Fitting a nanobody to a bacterial DUF4099 domain-containing protein

How can a binder cover nonpolar side chains while also satisfying the polar backbone that runs between them? This site on a bacterial DUF4099 domain-containing protein poses that problem: its strands and neighbouring helix mix leucine, isoleucine and methionine with charged residues. All structures and outcomes here are computed rather than measured, each effect resting on how a structure prediction rates the interface.

Target sequence: MNTNQNARHIYKAEDIDWNGLEAAGISKKQLETSGDMELLLQGKETEIVPLKLRTPVISLTMDATLKLVPDGNGRPVMEINGLRQKETPEI

Starting nanobody: EVQLVESGGGLVQPGGSLTLSCAASGFMFDFASTAWYRQAPGKKRELVAFIFEAIGTTYMDSVKGRFTISRDNAKNSVYLQMNSLRAEDTAVYYCAASQEFDRDSSWGQGTLVTVSS

In silico complex, binder last:
Amino acid sequence: MNTNQNARHIYKAEDIDWNGLEAAGISKKQLETSGDMELLLQGKETEIVPLKLRTPVISLTMDATLKLVPDGNGRPVMEINGLRQKETPEI
Amino acid sequence: EVQLVESGGGLVQPGGSLTLSCAASGFMFDFASTAWYRQAPGKKRELVAFIFEAIGTTYMDSVKGRFTISRDNAKNSVYLQMNSLRAEDTAVYYCAASQEFDRDSSWGQGTLVTVSS
Repeated sequence: MNTNQNARHIYKAEDIDWNGLEAAGISKKQLETSGDMELLLQGKETEIVPLKLRTPVISLTMDATLKLVPDGNGRPVMEINGLRQKETPEI
Repeated sequence: EVQLVESGGGLVQPGGSLTLSCAASGFMFDFASTAWYRQAPGKKRELVAFIFEAIGTTYMDSVKGRFTISRDNAKNSVYLQMNSLRAEDTAVYYCAASQEFDRDSSWGQGTLVTVSS
């Protein structure tokens, strides 16, 4: 009874589409190693995470925070708050 | 051929609101990856907001809390709700989108948003 902290998970990691996130450049292992996964599963915003995002419509490096939010069905989806975007040098 | 058409731009006073739409024409289009960009005169084009498939959204800090990206695949459209508009938001707004596993993106022609008193 040495903890009165109610730091409960409100999301389950298996409910997150990690394949989609990895395809965009967001690593599950990175978030687990940094301890940000615990914040996410509690519904909290992460510390600042450096991201290299690469999709057909976006290719950039940014510092960001991450947060899980429910979609219309209550499933957790990732919300990303981009603090600064850094562009790759162009030809 | 898929074409994206932005609409909803116009002249609005500071503090006002606009809803931008980005619609695909020609066939049903699953907006698996969609980004809104803006370009003010004399400045580089910058990312404003981004949705990747159905798994999440991204907002740049300059618009977070004021802008909301959403999609409605039944209407073949993506939206950018813009609230608390500021003069600095004046720009041509572009949507770019890609279907699942496409390497190519499609872009609209842009819609002008002017925030001026």

Each mutant is made from, and compared with, the best nanobody so far, called the template. Substitutions are always in the binder.

1. Is changing alanine 35 to arginine, phenylalanine 50 to arginine and serine 98 to threonine likely to harm binding? On the target, Ala35 touches Val57, Phe50 covers Thr55, Val57 and Ile58, and Ser98 meets Pro56. Result: Yes, it is predicted to be very harmful. The mutant cannot be placed reliably on the target. Two long, charged side chains probably suit this largely nonpolar patch poorly, though no substitution can be blamed alone.

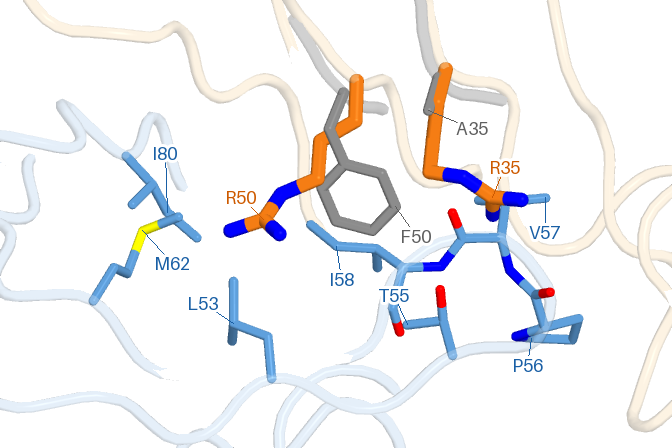
Phenylalanine 50 to arginine and alanine 35 to arginine, laid onto the template's pose, with old side chains gray, new ones orange and target residues, including Thr55, Val57 and Ile58, blue. Dashes in these pictures mark polar contacts in a single prediction; the text follows the consensus of the predictions, so the two can differ.

2. True or false: changing phenylalanine 52 to arginine, where the CDR2 ring rests against target Gly20, Ala24 and Thr55, weakens predicted binding? Result: True, and by a wide margin. No dependable pose emerges. The small helix residues likely favor a nonpolar neighbour, as they offer little to compensate a charge removed from water.

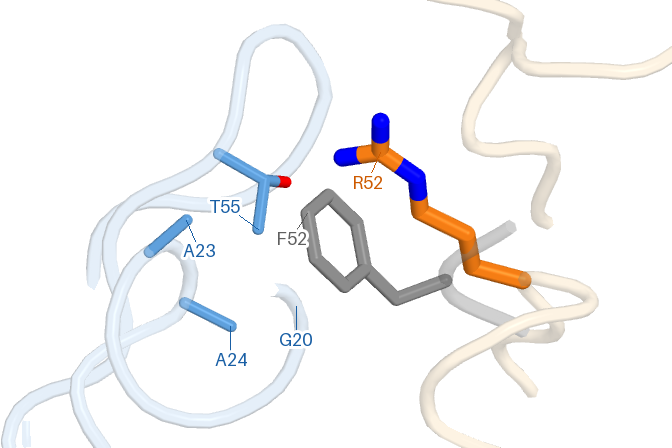
Phenylalanine 52 to arginine, laid onto the template's pose beside target Gly20, Ala24 and Thr55.

3. Binder Ile55 touches target Leu21 and forms a backbone hydrogen bond with target Met78. Does isoleucine 55 to glutamine give a stronger or a weaker predicted binder? Result: A much weaker one, whose position on the target is uncertain. A polar amide is presumably a poor replacement for hydrocarbon beside the leucine.

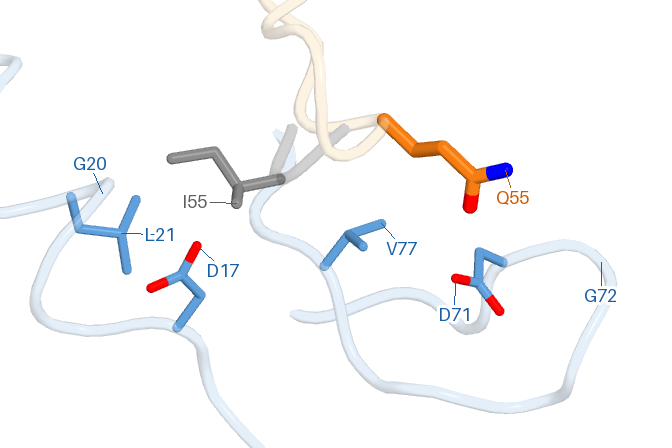
Isoleucine 55 to glutamine, laid onto the template's pose near target Asp17, Gly20 and Leu21.

4. Binder Ile55 lies against target Leu21 and pairs with the Met78 backbone, while binder Thr57 pairs with the backbone of target Met78 and Ile80. Is it true, as my colleague thinks, that isoleucine 55 to valine with threonine 57 to isoleucine lowers predicted affinity? Result: No, it raises it, and this mutant becomes the template. Val55 contacts target Asp17, Gly20 and Leu21, and the backbone bonds persist. Binder Phe52 trades target Thr55 for Ile80. Both new residues are nonpolar and favor extended strands, which may support the pairing, but their contributions are not separated.

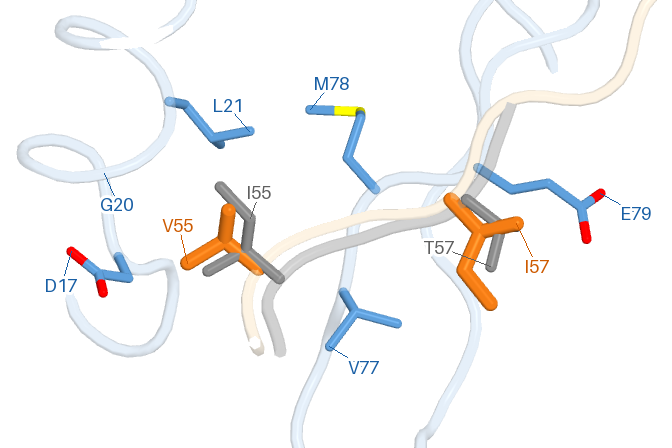
Isoleucine 55 to valine and threonine 57 to isoleucine, with target Asp17, Leu21 and Met78.

5. In which direction do phenylalanine 52 to leucine, glycine 56 to alanine and arginine 103 to tyrosine push predicted binding? In this template, Phe52 contacts target Ile26, Leu53 and Ile80, Gly56 grazes target Val77 and Met78, and Arg103 grazes target Pro56. Result: Upward, and all three are carried forward. Ala56 settles against target Met78, whereas Leu52 only brushes target Gly20 and Ala24, and Tyr103 stays peripheral. The added methyl may fill a gap or steady the loop, though the gain belongs to the three together.

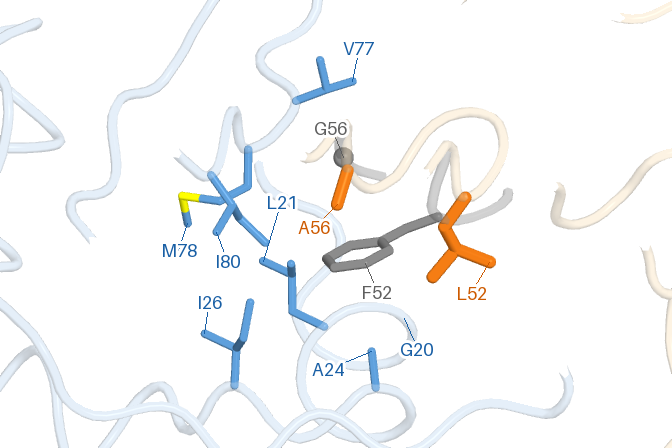
Phenylalanine 52 to leucine and glycine 56 to alanine, with target Ala24, Ile26, Met78 and Ile80.

6. Is serine 33 to asparagine with alanine 96 to glutamate likely to be harmful? Ser33 now just reaches target Val57, and Ala96 sits against it. Result: Yes, predicted binding falls steeply. Asn33 contacts target Pro56 and Val57, and Glu96 still meets that valine, but binder Phe50 loses target Thr55 and Val57. Larger polar groups probably crowd the valine and disturb the packing around it.

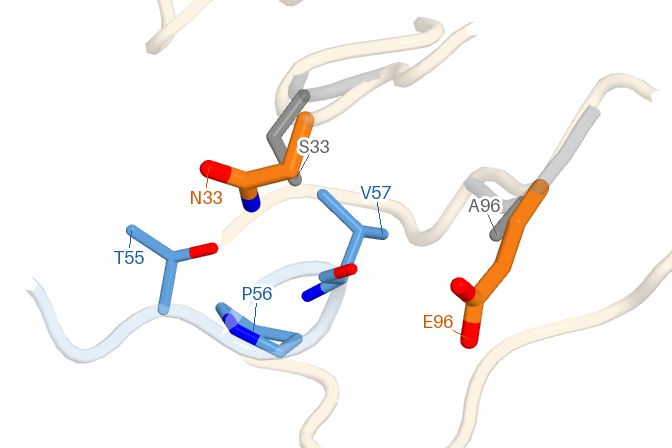
Serine 33 to asparagine and alanine 96 to glutamate, with target Thr55, Pro56 and Val57.

7. Binder Thr58 rests on target Ile80. True or false: with threonine 58 to leucine, the nanobody is predicted to bind less well? Result: False; it is predicted to bind better and becomes the template. Leu58 reaches both Met62 and Ile80 of the target, and binder Asp61 gains a hydrogen bond to target Asn81. The longer hydrocarbon likely covers this nonpolar pair more completely.

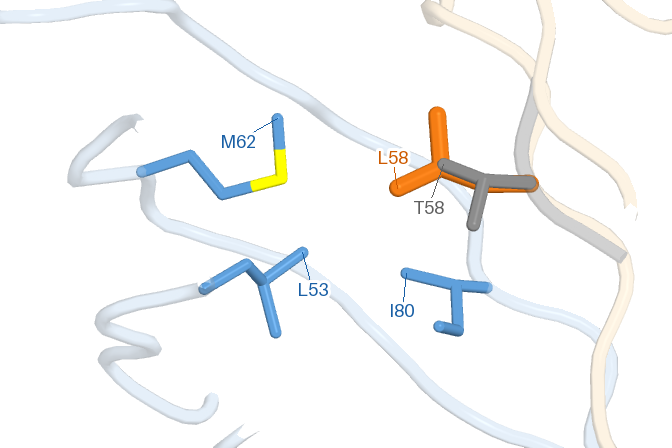
Threonine 58 to leucine, with target Leu53, Met62 and Ile80.

8. Which better describes a mutant with alanine 54 to leucine, isoleucine 57 to tyrosine and leucine 58 to tryptophan: stronger or weaker? On the target, Ala54 skims Asp17 and Val77, Ile57 bonds to the Met78 and Ile80 backbone, and Leu58 covers Met62 and Ile80. Result: A weaker predicted binder. Tyr57 adds packing and a hydrogen bond to target Glu79, and Trp58 extends to target Leu60. However, the pose shifts, and binder Ala35 and Phe50 lose target Val57. The added bulk may win local contacts at the expense of the overall fit.

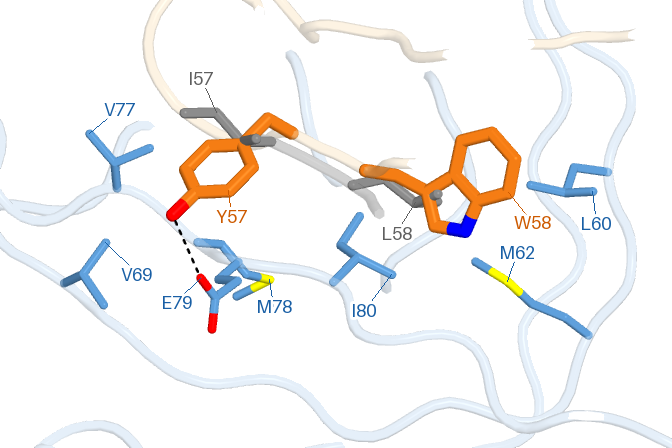
Isoleucine 57 to tyrosine and leucine 58 to tryptophan, with target Leu60, Met62, Glu79 and Ile80.

9. Binder Val55 contacts target Asp17, Gly20 and Leu21, while binder Tyr103 grazes target Pro56. My colleague expects poorer binding from valine 55 to isoleucine with tyrosine 103 to asparagine. Does the prediction agree? Result: No, predicted binding is comparable, and the template stays. Both positions keep their contacts, suggesting that either branched hydrocarbon serves at position 55.

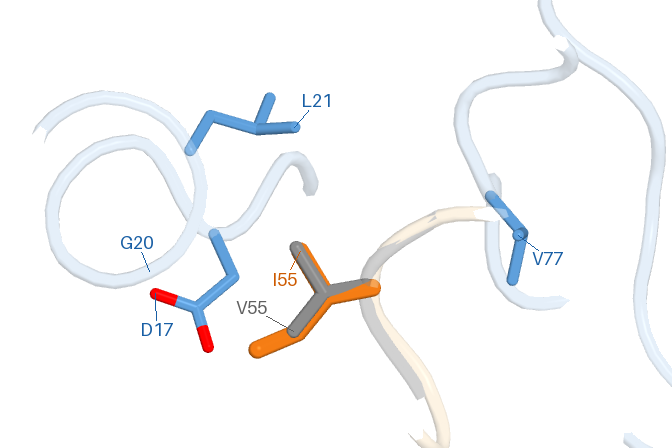
Valine 55 to isoleucine, with target Asp17, Gly20 and Leu21.

10. Which way does predicted binding move with phenylalanine 50 to valine, leucine 58 to isoleucine and tyrosine 59 to aspartate? On the target, Phe50 covers Val57 and Ile58, Leu58 covers Met62 and Ile80, and Tyr59 pairs with the Ile80 and Gly82 backbone. Result: Sharply downward. Asp59 keeps the backbone bonds, but Val50 loses target Val57, and binder Ile58 loses target Met62. Thinner nonpolar coverage is a plausible cause, as is aspartate's poor fit in strands.

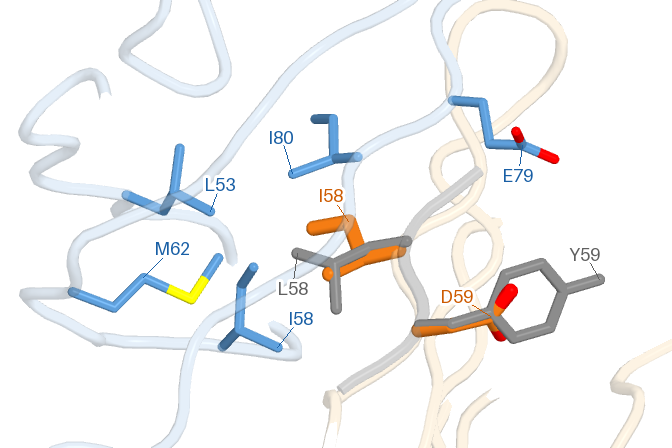
Tyrosine 59 to aspartate and leucine 58 to isoleucine, with target Met62, Glu79 and Ile80.

11. Is leucine 52 to arginine with leucine 58 to tyrosine likely to harm binding? Leu52 brushes target Gly20 and Ala24, and Leu58 lies on target Met62 and Ile80. Result: Yes, the predicted loss is large. Arg52 finds no lasting partner, and although Tyr58 adds target Leu60, binder Met60 loses target Met62 and Gly82. Arginine alone is damaging in mutant 2, so it may explain much of this, leaving the tyrosine's role uncertain.

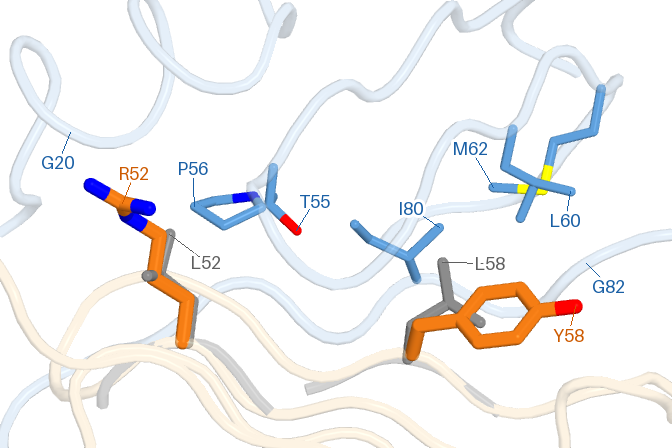
Leucine 58 to tyrosine and leucine 52 to arginine, with target Gly20, Leu60, Met62 and Ile80.

12. Binder Phe50 spans target Val57 and Ile58, while binder Leu52 lightly meets target Gly20 and Ala24. True or false: phenylalanine 50 to isoleucine with leucine 52 to serine reduces predicted affinity? Result: True, greatly. Ile50 retains only target Ile58, Ser52 makes no consistent contact, and binder Ala96 also loses target Val57. The smaller side chains probably leave nonpolar surface uncovered.

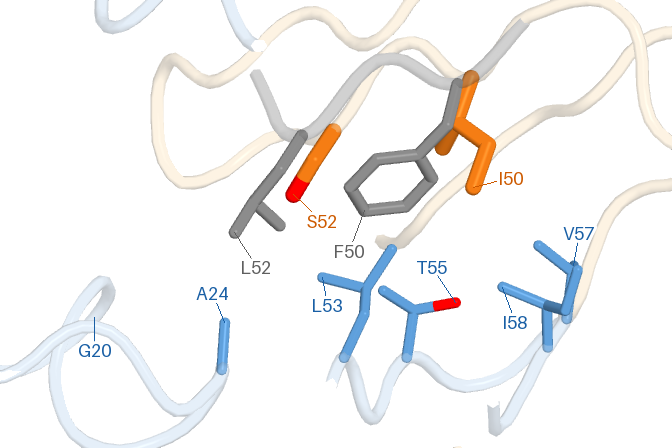
Phenylalanine 50 to isoleucine and leucine 52 to serine, with target Gly20, Ala24, Val57 and Ile58.

13. Does alanine 56 to isoleucine with aspartate 104 to asparagine make a stronger binder or a weaker one? In this template, Ala56 only skims target Leu21, Val77, Met78 and Ile80, and Asp104 grazes target Pro56. Result: Neither; predicted binding is equivalent, and the template stays. Ile56 presses against target Leu21 and Ile80, while Asn104 remains marginal. There seems to be room at position 56, but the contacts do not explain why filling it brings no gain.

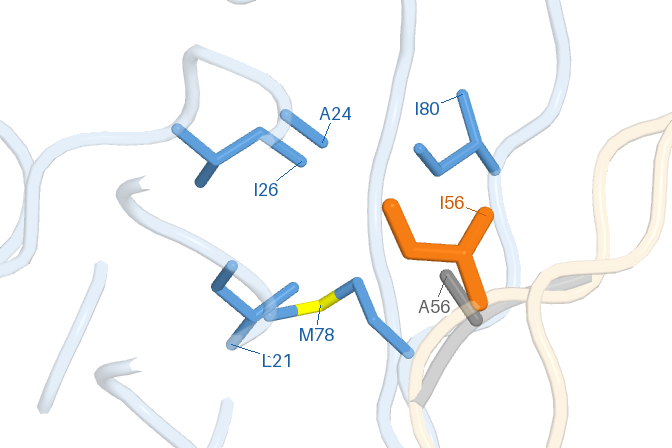
Alanine 56 to isoleucine, with target Leu21, Met78 and Ile80.

14. Binder Leu52 makes only glancing contact with target Gly20 and Ala24. Is it true, as my colleague suspects, that leucine 52 to threonine weakens predicted binding? Result: Yes, severely. Thr52 holds no stable contact, binder Lys64 loses its salt bridge to target Glu79, and binder Ala96 loses target Val57. Leucine's sparse contacts hardly explain so large a drop; its nonpolar bulk may help position neighbouring side chains.

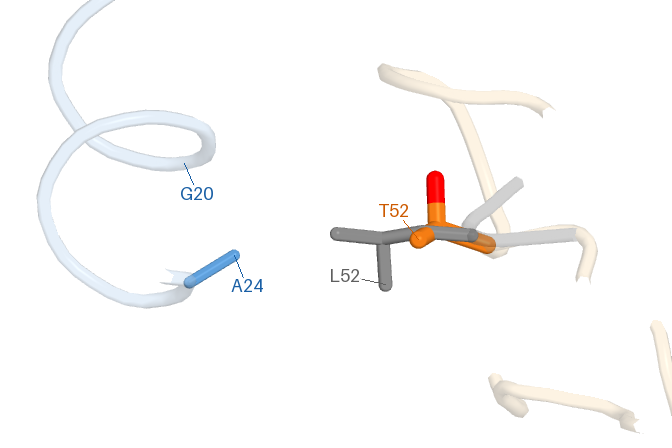
Leucine 52 to threonine, with target Gly20 and Ala24.

15. In which direction does leucine 58 to isoleucine, beside target Met62 and Ile80, push predicted binding? Result: Nowhere; it stays about level, and leucine is kept. The isoleucine touches both target residues, so either shape appears to fit. This suggests that the loss in mutant 10 comes from position 50, position 59 or the combination.

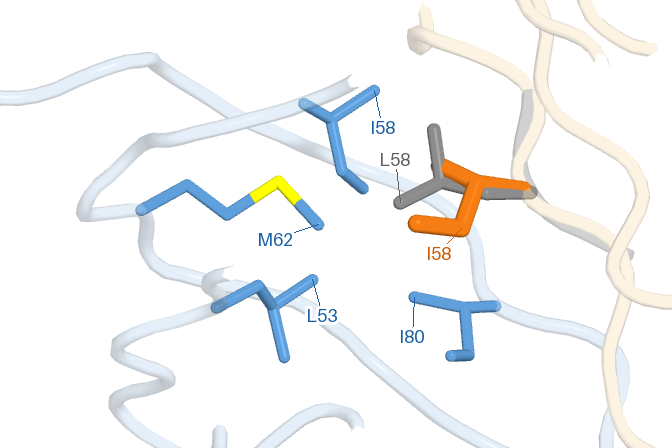
Leucine 58 to isoleucine, with target Leu53, Ile58, Met62 and Ile80.

16. Is phenylalanine 101 to serine with tyrosine 103 to asparagine likely to be harmful? In CDR3, Phe101 has no regular target partner, and Tyr103 just reaches target Pro56. Result: No, it is predicted to be neutral, and the template stays. Ser101 and Asn103 are similarly detached, so these rings probably contribute little to the interface.

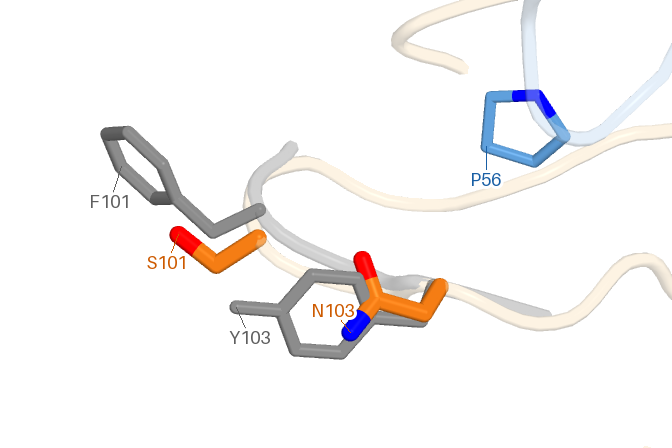
Tyrosine 103 to asparagine and phenylalanine 101 to serine, with target Pro56.

The best design overall is mutant 7, which has a confidently modelled interface and is predicted to bind far better than the starting nanobody. It carries phenylalanine 52 to leucine, isoleucine 55 to valine, glycine 56 to alanine, threonine 57 to isoleucine, threonine 58 to leucine and arginine 103 to tyrosine.

Final sequence: EVQLVESGGGLVQPGGSLTLSCAASGFMFDFASTAWYRQAPGKKRELVAFILEAVAILYMDSVKGRFTISRDNAKNSVYLQMNSLRAEDTAVYYCAASQEFDYDSSWGQGTLVTVSS

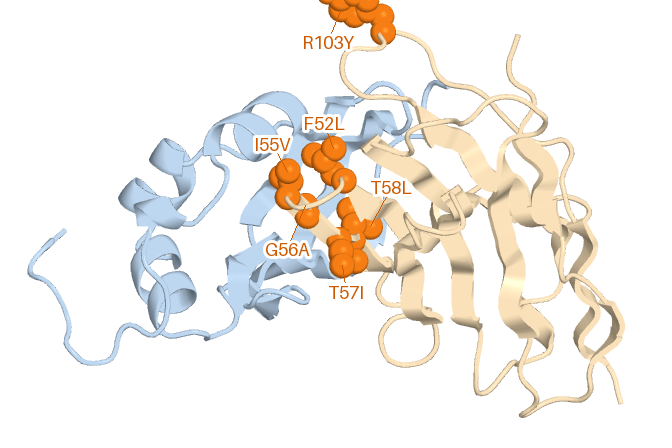
The whole final complex, with the target pale blue, the binder pale orange and side chains that differ from the start as orange spheres.

What does this target want from a binder? The predictions favor an extended segment whose backbone, at binder positions 55, 57, 59 and 61, pairs with target Met78, Ile80 and Gly82. Along it they favor medium-sized nonpolar side chains: valine or isoleucine at 55 against the target helix, and leucine or isoleucine at 58 over target Met62 and Ile80. Isoleucine fits at binder 57, as does alanine or isoleucine at 56, while 52 appears to need nonpolar bulk such as leucine or phenylalanine.

Around target Val57 and Ile58, the predictions favor keeping binder Phe50 and the small Ala35 and Ala96, although these are only changed in combination. Framework Tyr37, Leu47, Met60 and Lys64 add contacts, while CDR3 positions 101, 103 and 104 tolerate the substitutions tried. The predictions argue against polar or charged residues at binder 52 and 55, against charge or a smaller residue 50 beside target Val57, and, more tentatively, against large aromatic rings at binder 57 and 58.